The target is biotin carboxylase.

Target sequence: MEKSGFVFIGPTADSIRLMGDKVSAKQAMIKAGVPCVPGSDGALPDDPKEILATARRVGYPVIIKAAGGGGGRGMRVVHTEAALINAVNMTREEAGRAFGNPEVYMEKFLENPRHVEIQILADQHKQAIWLGERDCSMQRRHQKVIEEAPAPHIPRRLIERIGDRCADACKKMGYRGAGTFEFLYENNEFYFIEMNTRVQVEHPVTEMITGIDIVQEQIRIAFGEKLRFRQKDVQFRGHAIECRINAEDPFKFIPSPGRITAWHMPGGPGVRVDSHAYDGYFVPPNYDSMIGKIISYGATREQAIARMRIALSEMVVDGIQTNVPLHRELMMDANFVEGGTSIHYLEHRLAERAKA

Starting binder sequence: MSEEEVRDLAEAVERRAEELVEGLDDVSDDPTEEFRALRRFARELLRRIRRLRRTADYGSREDQEEFEDFQLRAIGLGRYYPQLRRERERRR

Predicted structure:
Amino acid sequence: MEKSGFVFIGPTADSIRLMGDKVSAKQAMIKAGVPCVPGSDGALPDDPKEILATARRVGYPVIIKAAGGGGGRGMRVVHTEAALINAVNMTREEAGRAFGNPEVYMEKFLENPRHVEIQILADQHKQAIWLGERDCSMQRRHQKVIEEAPAPHIPRRLIERIGDRCADACKKMGYRGAGTFEFLYENNEFYFIEMNTRVQVEHPVTEMITGIDIVQEQIRIAFGEKLRFRQKDVQFRGHAIECRINAEDPFKFIPSPGRITAWHMPGGPGVRVDSHAYDGYFVPPNYDSMIGKIISYGATREQAIARMRIALSEMVVDGIQTNVPLHRELMMDANFVEGGTSIHYLEHRLAERAKA
Amino acid sequence: MSEEEVRDLAEAVERRAEELVEGLDDVSDDPTEEFRALRRFARELLRRIRRLRRTADYGSREDQEEFEDFQLRAIGLGRYYPQLRRERERRR
Repeated sequence: MEKSGFVFIGPTADSIRLMGDKVSAKQAMIKAGVPCVPGSDGALPDDPKEILATARRVGYPVIIKAAGGGGGRGMRVVHTEAALINAVNMTREEAGRAFGNPEVYMEKFLENPRHVEIQILADQHKQAIWLGERDCSMQRRHQKVIEEAPAPHIPRRLIERIGDRCADACKKMGYRGAGTFEFLYENNEFYFIEMNTRVQVEHPVTEMITGIDIVQEQIRIAFGEKLRFRQKDVQFRGHAIECRINAEDPFKFIPSPGRITAWHMPGGPGVRVDSHAYDGYFVPPNYDSMIGKIISYGATREQAIARMRIALSEMVVDGIQTNVPLHRELMMDANFVEGGTSIHYLEHRLAERAKA
Repeated sequence: MSEEEVRDLAEAVERRAEELVEGLDDVSDDPTEEFRALRRFARELLRRIRRLRRTADYGSREDQEEFEDFQLRAIGLGRYYPQLRRERERRR
């Protein structure tokens, strides 16, 4: 696009290529001082003493991974030093047989992390700001279901610190446009997992608490404008929650394409619905089943939850199944209401529900 | 699931997708865009299943989960077809 004479809205081609390769992205983040998952610096050595020293530095629990593996293959979680050498040896043997490569490496294992991401805006004039965090931990098999801003139960000073590091990294890389640094968060530590170089579905919760139109600012940046905001100008007020509305069985997640025969959107103070659906809309049997999202806003998280409960009770979708009933249950769920659930919570809850 | 159970799942999912595609091809004189979209997605699903079966790590939780997701998609597409037939009957 940049070579065609048209203005490309988004980051440079170099930034997209850099962030699209996970190894290159991790190395760039390390150089910029953004914390990543601790691990061995390459393949584990043969010497048991060096392996033990690496694990002590990384911190138990650790995970031993096959270098040739993928998709969760060739991995062992190790909780104790006593089990480490045997686990490494077993993983090497399995990797050699399965992948033809016995090499393994080690990373810190995060048992119950939260998925927390930082919204960034950066201009073409070496300035960058962060617009706060989103908690996207309510997810299933890597598909986000509920997003919210700010993240509950994270000390504000930690958010400020990681936000400043993300903005500084963007300045060092020459990044331009809107971007999102995605982290796993556990035990008051952030671990970088990837950078998303496009405006994401969940950006409205950030817009609602900051008053900043992220899409409009990305356009302004593409036309060469300086950021209109300094970091000190960014104010965080209230709380926003977004529920993704999917055309699917609410508890089994079987896709439900078909014709919507009745569609009634909720309204009222602090409620926004973003959807292309309407009475008679035909939901196609394509891969992406999201048909809309409901966003609630309140002066407090409790008010945002209360408004979402009302909105979900008013929502009507006939003709297909949706996950609205799941959202109704989650808005009443005591652990969600408390806040701070991990990325594993939804799957565990669904498993427990199936037993009842 | 054991690796053998995941292999059995993968085989069953492919067979279900094959039956779906074959059944939709038998109704090929129905030219509605909704029906053609259903056929395209059923064929795409079958291609994805076959590709994963050739490359899968059957001990991998990630690949097991993908076969499970393919099964859910096949079920959803299978439920969708009777709805399209009822709508065509109303237009006659």

All structures and binding outcomes described here are computed predictions, not measurements.

## Variant 1: F41L+R79E

Binder Phe41, on helix 2, rests against target Pro285 and Asn286, while binder Arg79, on helix 3, lies against target Ile254. F41L+R79E on the binder: predicted binding is sharply down versus the parent sequence, which is kept. The variant cannot be placed reliably on the target. Losing the aromatic ring, reversing the charge or both could be responsible.

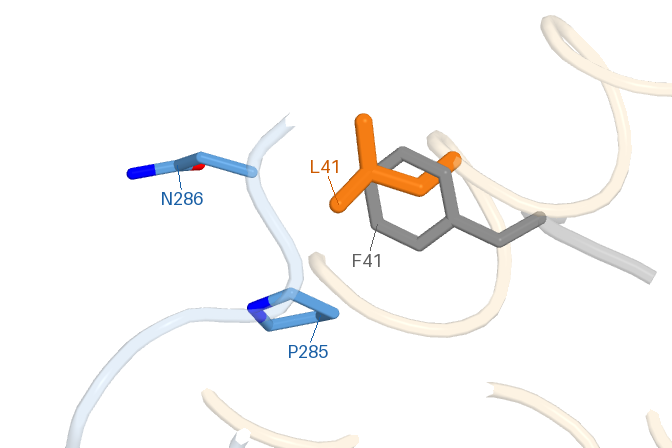
F41L beside target Pro285 and Asn286, with the old side chain gray, the new one orange and target residues blue. In every panel, a dashed line is a polar contact in that particular model; only those that persist from model to model count as bonds in the text.

## Variant 2: R79F

This mutation changes only binder Arg79, the neighbor of target Ile254. Introduced into the binder, R79F compromises predicted affinity and is dropped. Phe79 finds no lasting partner, and binder Glu87 loses its salt bridge to target Arg259, although binder Phe41 gains target Tyr287. Arginine's long, flexible chain may reach a surface that a rigid ring cannot.

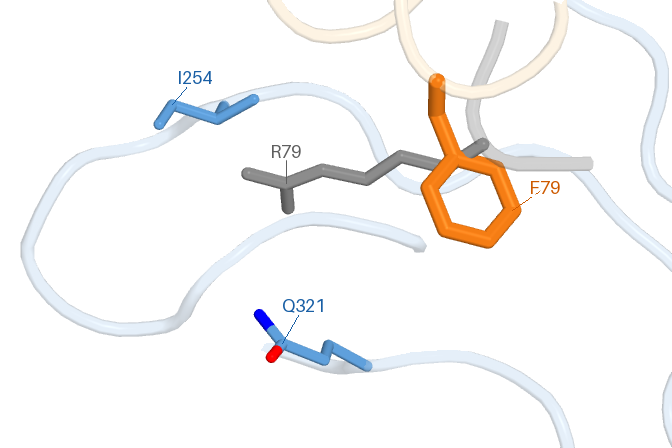
R79F with target Ile254 and Gln321.

## Variant 3: E62Y+Q83H

On helix 3, binder Glu62 grazes target Gly71 and Gly72, and binder Gln83 skims target Pro257, Gly258, Arg259 and Gly319. The model suggests that E62Y+Q83H leaves affinity about where it was, so the parent sequence stays. Tyr62 settles against target Gly72, while His83 has no stable contact. Helix 2 gains packing on target Pro285 and Tyr287 as helix 3 loses contacts with target Arg259, Phe282 and Pro285, changes that may cancel out.

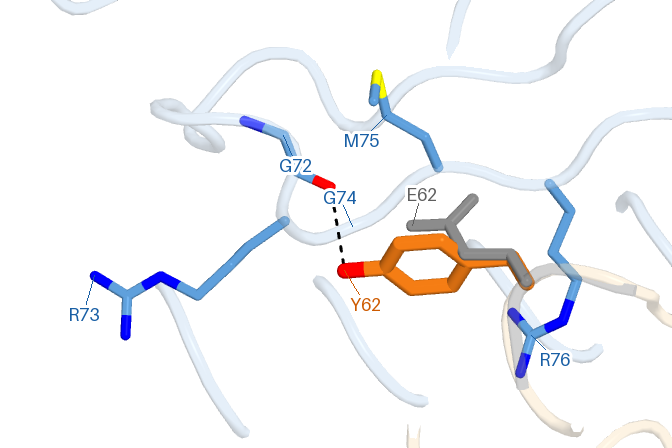
E62Y beside target Gly72 through Arg76, with the old binder laid onto the new pose.

## Variant 4: A56V+E68Q

Binder Ala56 sits in a loop with no regular target contact, whereas binder Glu68, on helix 3, forms a salt bridge with target Arg141. With A56V+E68Q on the binder, predicted binding falls far below that of the parent sequence, and both mutations are discarded. No dependable pose emerges. Glutamine has glutamate's size but lacks its charge, so a broken salt bridge is a plausible cause, though Val56 may contribute.

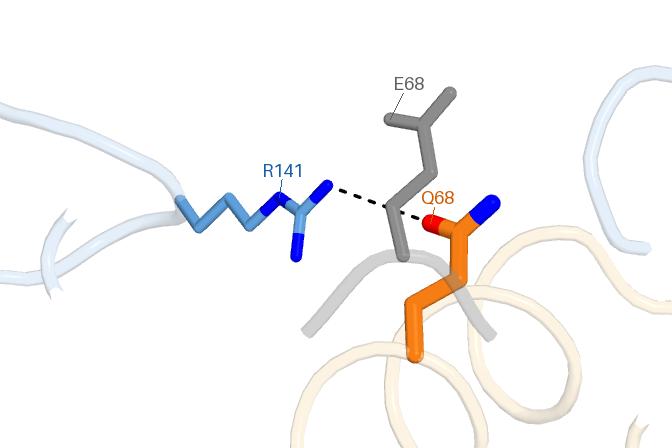
E68Q next to target Arg141.

## Variant 5: Y80K+E87D

On helix 3, binder Tyr80 spans target Pro257, Gly258, Phe282 and Pro285, and binder Glu87 pairs with target Arg259. Introducing Y80K+E87D gives a weaker predicted affinity, so neither is kept. The pose shifts, and Lys80 touches only target Ser256 and Pro257, hydrogen bonding to the latter's backbone. The shorter Asp87 loses the salt bridge. New contacts elsewhere apparently cannot make up for the lost ring packing and charge pair.

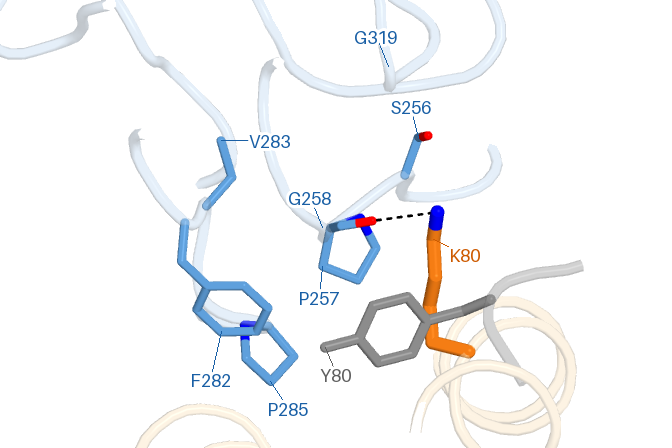
Y80K among target residues including Ser256, Pro257, Gly258, Phe282 and Pro285.

## Variant 6: L72I

Binder Leu72, on helix 3, nestles against target Phe253 and Ile254. The model suggests that L72I leaves affinity lower than before, and leucine stays. The bound arrangement is too uncertain to read contacts from. Isoleucine is similarly hydrophobic but branches closer to the backbone, which may suit both this patch and the helix less well.

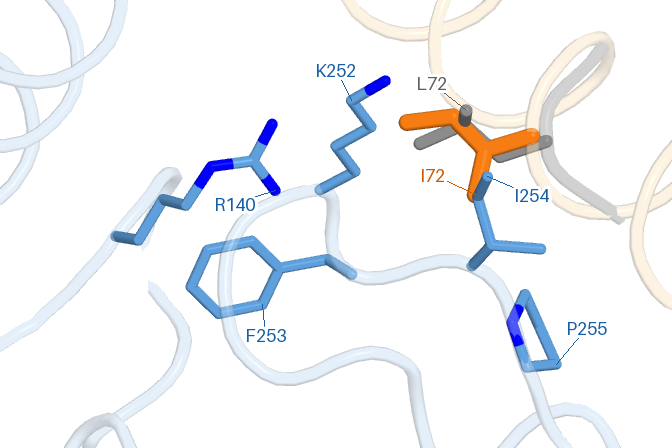
L72I with target Arg140 and Lys252 through Pro255.

## Variant 7: A37P

Binder Ala37, on helix 2, only brushes target Pro285. A37P on the binder: computed binding is down versus the parent sequence, which is retained. The variant has no well-defined pose. Proline lacks the backbone hydrogen that a helix uses for bonding, so it probably distorts the segment carrying binder Phe41.

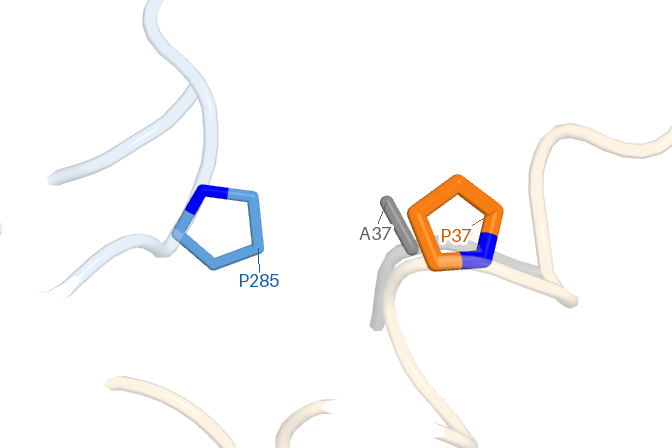
A37P near target Pro285, with the variant laid onto the parent's pose.

## Variant 8: L38S

Binder Leu38, also on helix 2, makes glancing contact with target Pro285. Introduced into the binder, L38S improves predicted affinity and becomes part of the parent sequence. Ser38 touches that proline just as lightly, but binder Phe41 now reaches target Tyr287, while binder Leu84 leaves target Phe282. A smaller side chain may let helix 2 settle more comfortably.

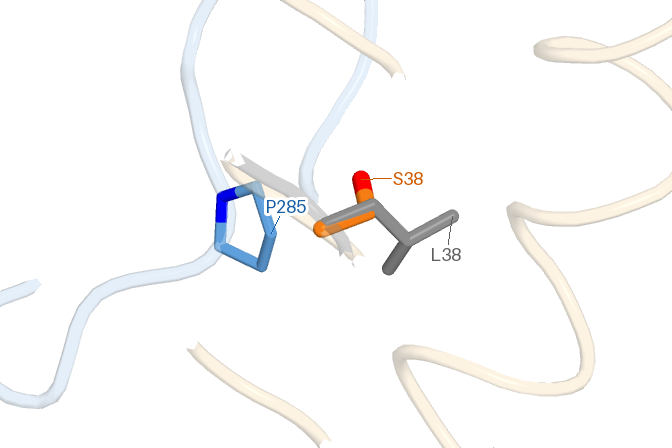
L38S near target Pro285, with the old binder laid onto the new pose.

## Variant 9: R73Y+Y80D

Binder Arg73, on helix 3, hydrogen bonds to the backbone of target Asn286 and Tyr287 and leans on that tyrosine. Binder Tyr80 covers target Pro257, Gly258 and Phe282. The model suggests that R73Y+Y80D leaves affinity far lower than before, and the pair is rejected. Without a trustworthy pose, the likely explanation is lost backbone bonding, a negative charge against a largely nonpolar patch, or both.

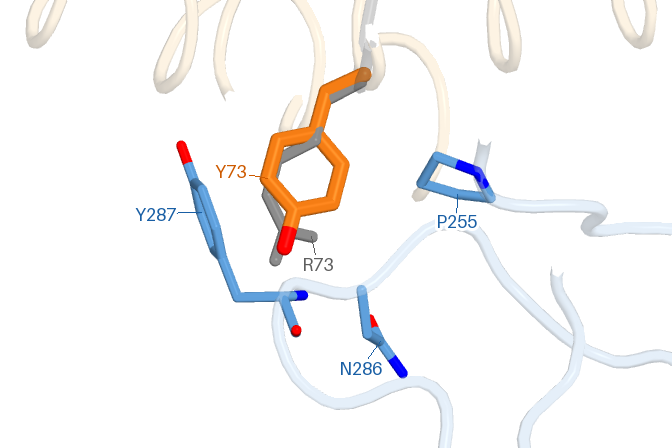
R73Y with target Pro255, Asn286 and Tyr287, with the variant laid onto the parent's pose.

## Variant 10: R54Q+D57Y

Neither binder Arg54, on helix 2, nor binder Asp57, in the following loop, consistently touches the target. With R54Q+D57Y on the binder, predicted binding is essentially flat, so the parent sequence stands. Gln54 remains free, and Tyr57 merely grazes target Glu94. Binder Arg91 no longer sits near the like-charged target Arg259, but any relief seems too small to matter.

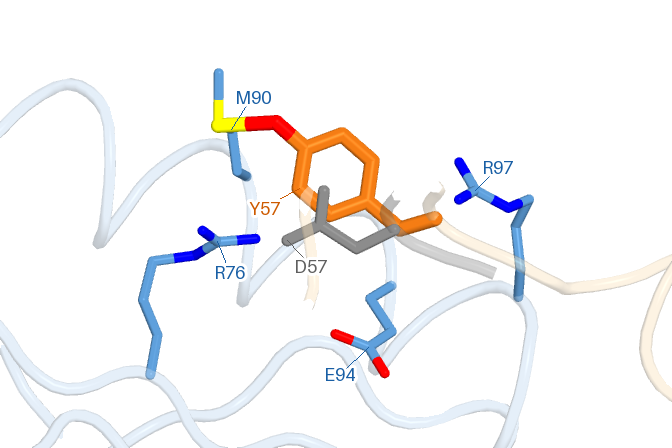
D57Y with target Arg76, Met90, Glu94 and Arg97.

## Variant 11: Y80E

Here binder Tyr80, lying across target Pro257, Gly258 and Phe282, is changed alone. Introducing Y80E severely compromises predicted affinity, and tyrosine is retained. The model cannot settle on a bound position. Glutamate removes the ring and is costly to strip of water, which probably makes it a poor match for this nonpolar surface.

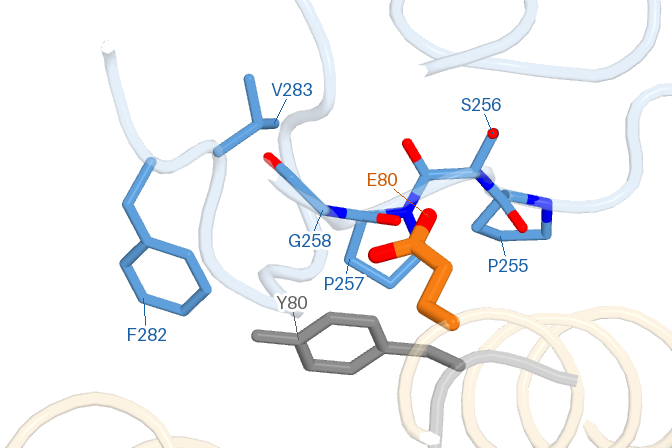
Y80E near target Pro257, Gly258 and Phe282, with the variant laid onto the parent's pose.

## Variant 12: S38A+Y80F

These mutations each remove a hydroxyl, from binder Ser38 at the edge of target Pro285 and from binder Tyr80 on target Pro257, Gly258 and Phe282. The model suggests that S38A+Y80F leaves affinity roughly unchanged, and neither is adopted. Ala38 still skims target Pro285, while Phe80 keeps the tyrosine's partners and adds that proline. Small size at 38 and a ring at 80 thus appear to matter more than either hydroxyl.

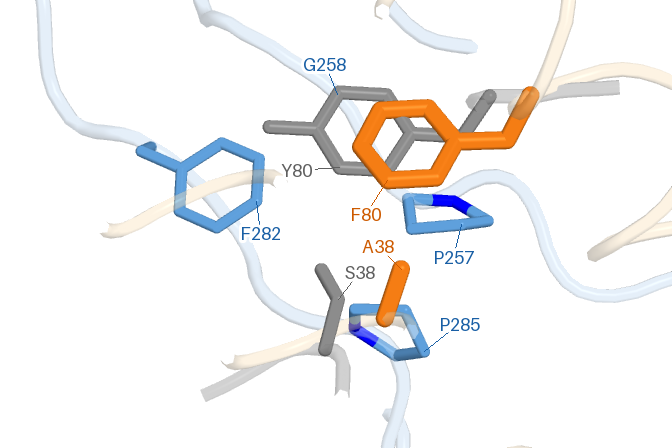
S38A+Y80F with target Pro257, Gly258, Phe282 and Pro285.

## Variant 13: S28A+P31N

Binder Ser28 and Pro31 lie in the loop before helix 2, without persistent target contacts. S28A+P31N on the binder: predicted binding is up versus the parent sequence, and both are carried forward. Neither new residue engages the target, but the pose shifts. Binder Glu3 forms a salt bridge with target Arg73, binder Glu33 and Ala37 meet target Phe282, and binder Arg91 is no longer close to target Arg259. The altered loop may let the helices reseat, though neither mutation can be credited alone.

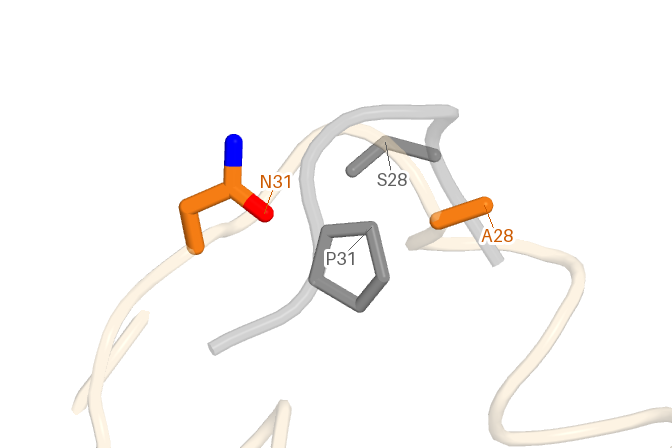
S28A+P31N, with no target residue close enough to draw.

## Variant 14: P82E+R85L

Binder Pro82 and Arg85 sit on helix 3, and neither has a steady partner on the target. Introduced into the binder, P82E+R85L gives an improved predicted affinity and joins the parent sequence. Glu82 and Leu85 also stay out of the interface, but nearby binder Tyr80 gains contact with target Pro285. Removing a proline may regularize the helix, although the contacts explain little and Leu85 could also help.

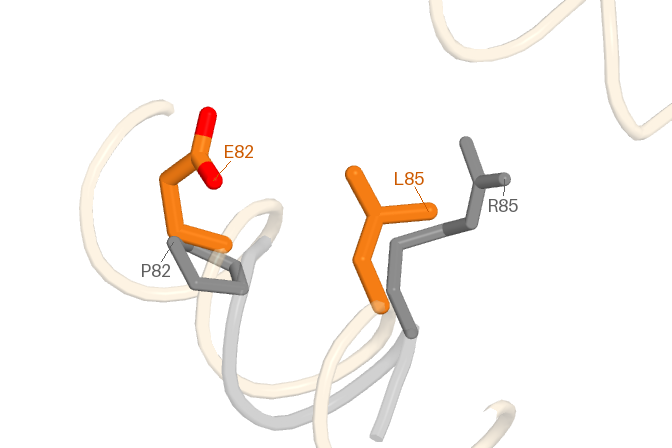
P82E+R85L, with no target residue within drawing range.

## Variant 15: F41V+E62D

Binder Phe41 lies across target Pro285, Asn286 and Tyr287, while binder Glu62 touches target Gly71 and hydrogen bonds to its backbone. The model suggests that F41V+E62D leaves affinity lower than before, so the pair is set aside. Val41 reaches only target Pro285, Asp62 loses its hold, and binder Tyr80 slips off target Pro285. Both replacements are shorter, so lost reach at either position could account for the decline.

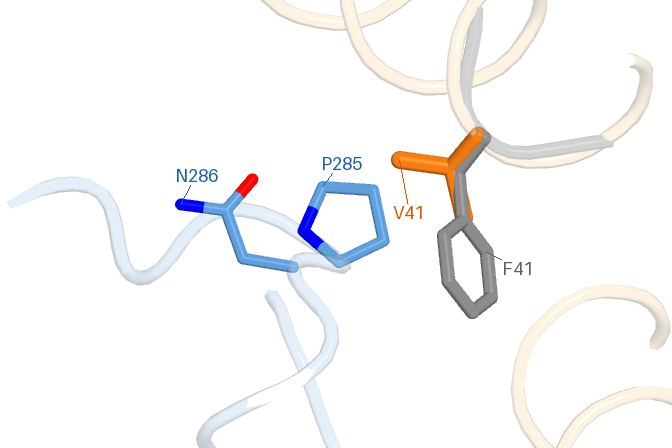
F41V beside target Pro285 and Asn286, with the old binder laid onto the new pose.

## What the predictions favor

The best design carries S28A+P31N+L38S+P82E+R85L. It is predicted to bind far better than the start, and its interface is modelled with confidence.

Final binder sequence: MSEEEVRDLAEAVERRAEELVEGLDDVADDNTEEFRASRRFARELLRRIRRLRRTADYGSREDQEEFEDFQLRAIGLGRYYEQLLRERERRR

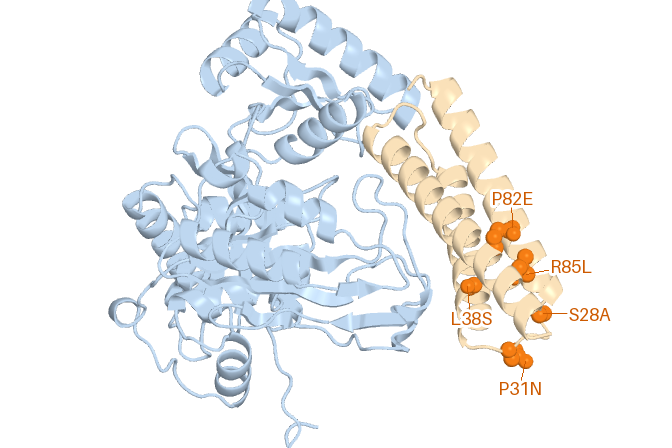
The final complex, with the target pale blue, the binder pale orange and side chains that differ from the start as orange spheres.

The predictions favor aromatic rings against the target's proline-containing patches. Binder position 80 accepts tyrosine or phenylalanine over target Pro257, Gly258, Phe282 and Pro285, and every variant with a charge there fares worse. Binder Phe41 covers target Pro285 through Tyr287 and appears preferable to smaller residues, though these occur only in paired mutations. Against target Phe253, binder position 72 prefers leucine to isoleucine.

Polar contacts surround this packing. Binder Arg73 bonds to the backbone of target Asn286 and Tyr287. Acidic binder residues meet the target's arginines: Glu68 pairs with target Arg141, Glu33 and Glu34 with target Arg259, and Glu3 and Asp57 with target Arg73. Binder Glu62 reaches the backbone of target Gly71.

Elsewhere on the binder, the predictions favor a small residue at 38, arginine over phenylalanine at 79, and the pairs Ala28 with Asn31 and Glu82 with Leu85, which seem to act indirectly. They argue against proline within the contacting helices and, more tentatively, against removing the charges of binder Glu68 and Arg73.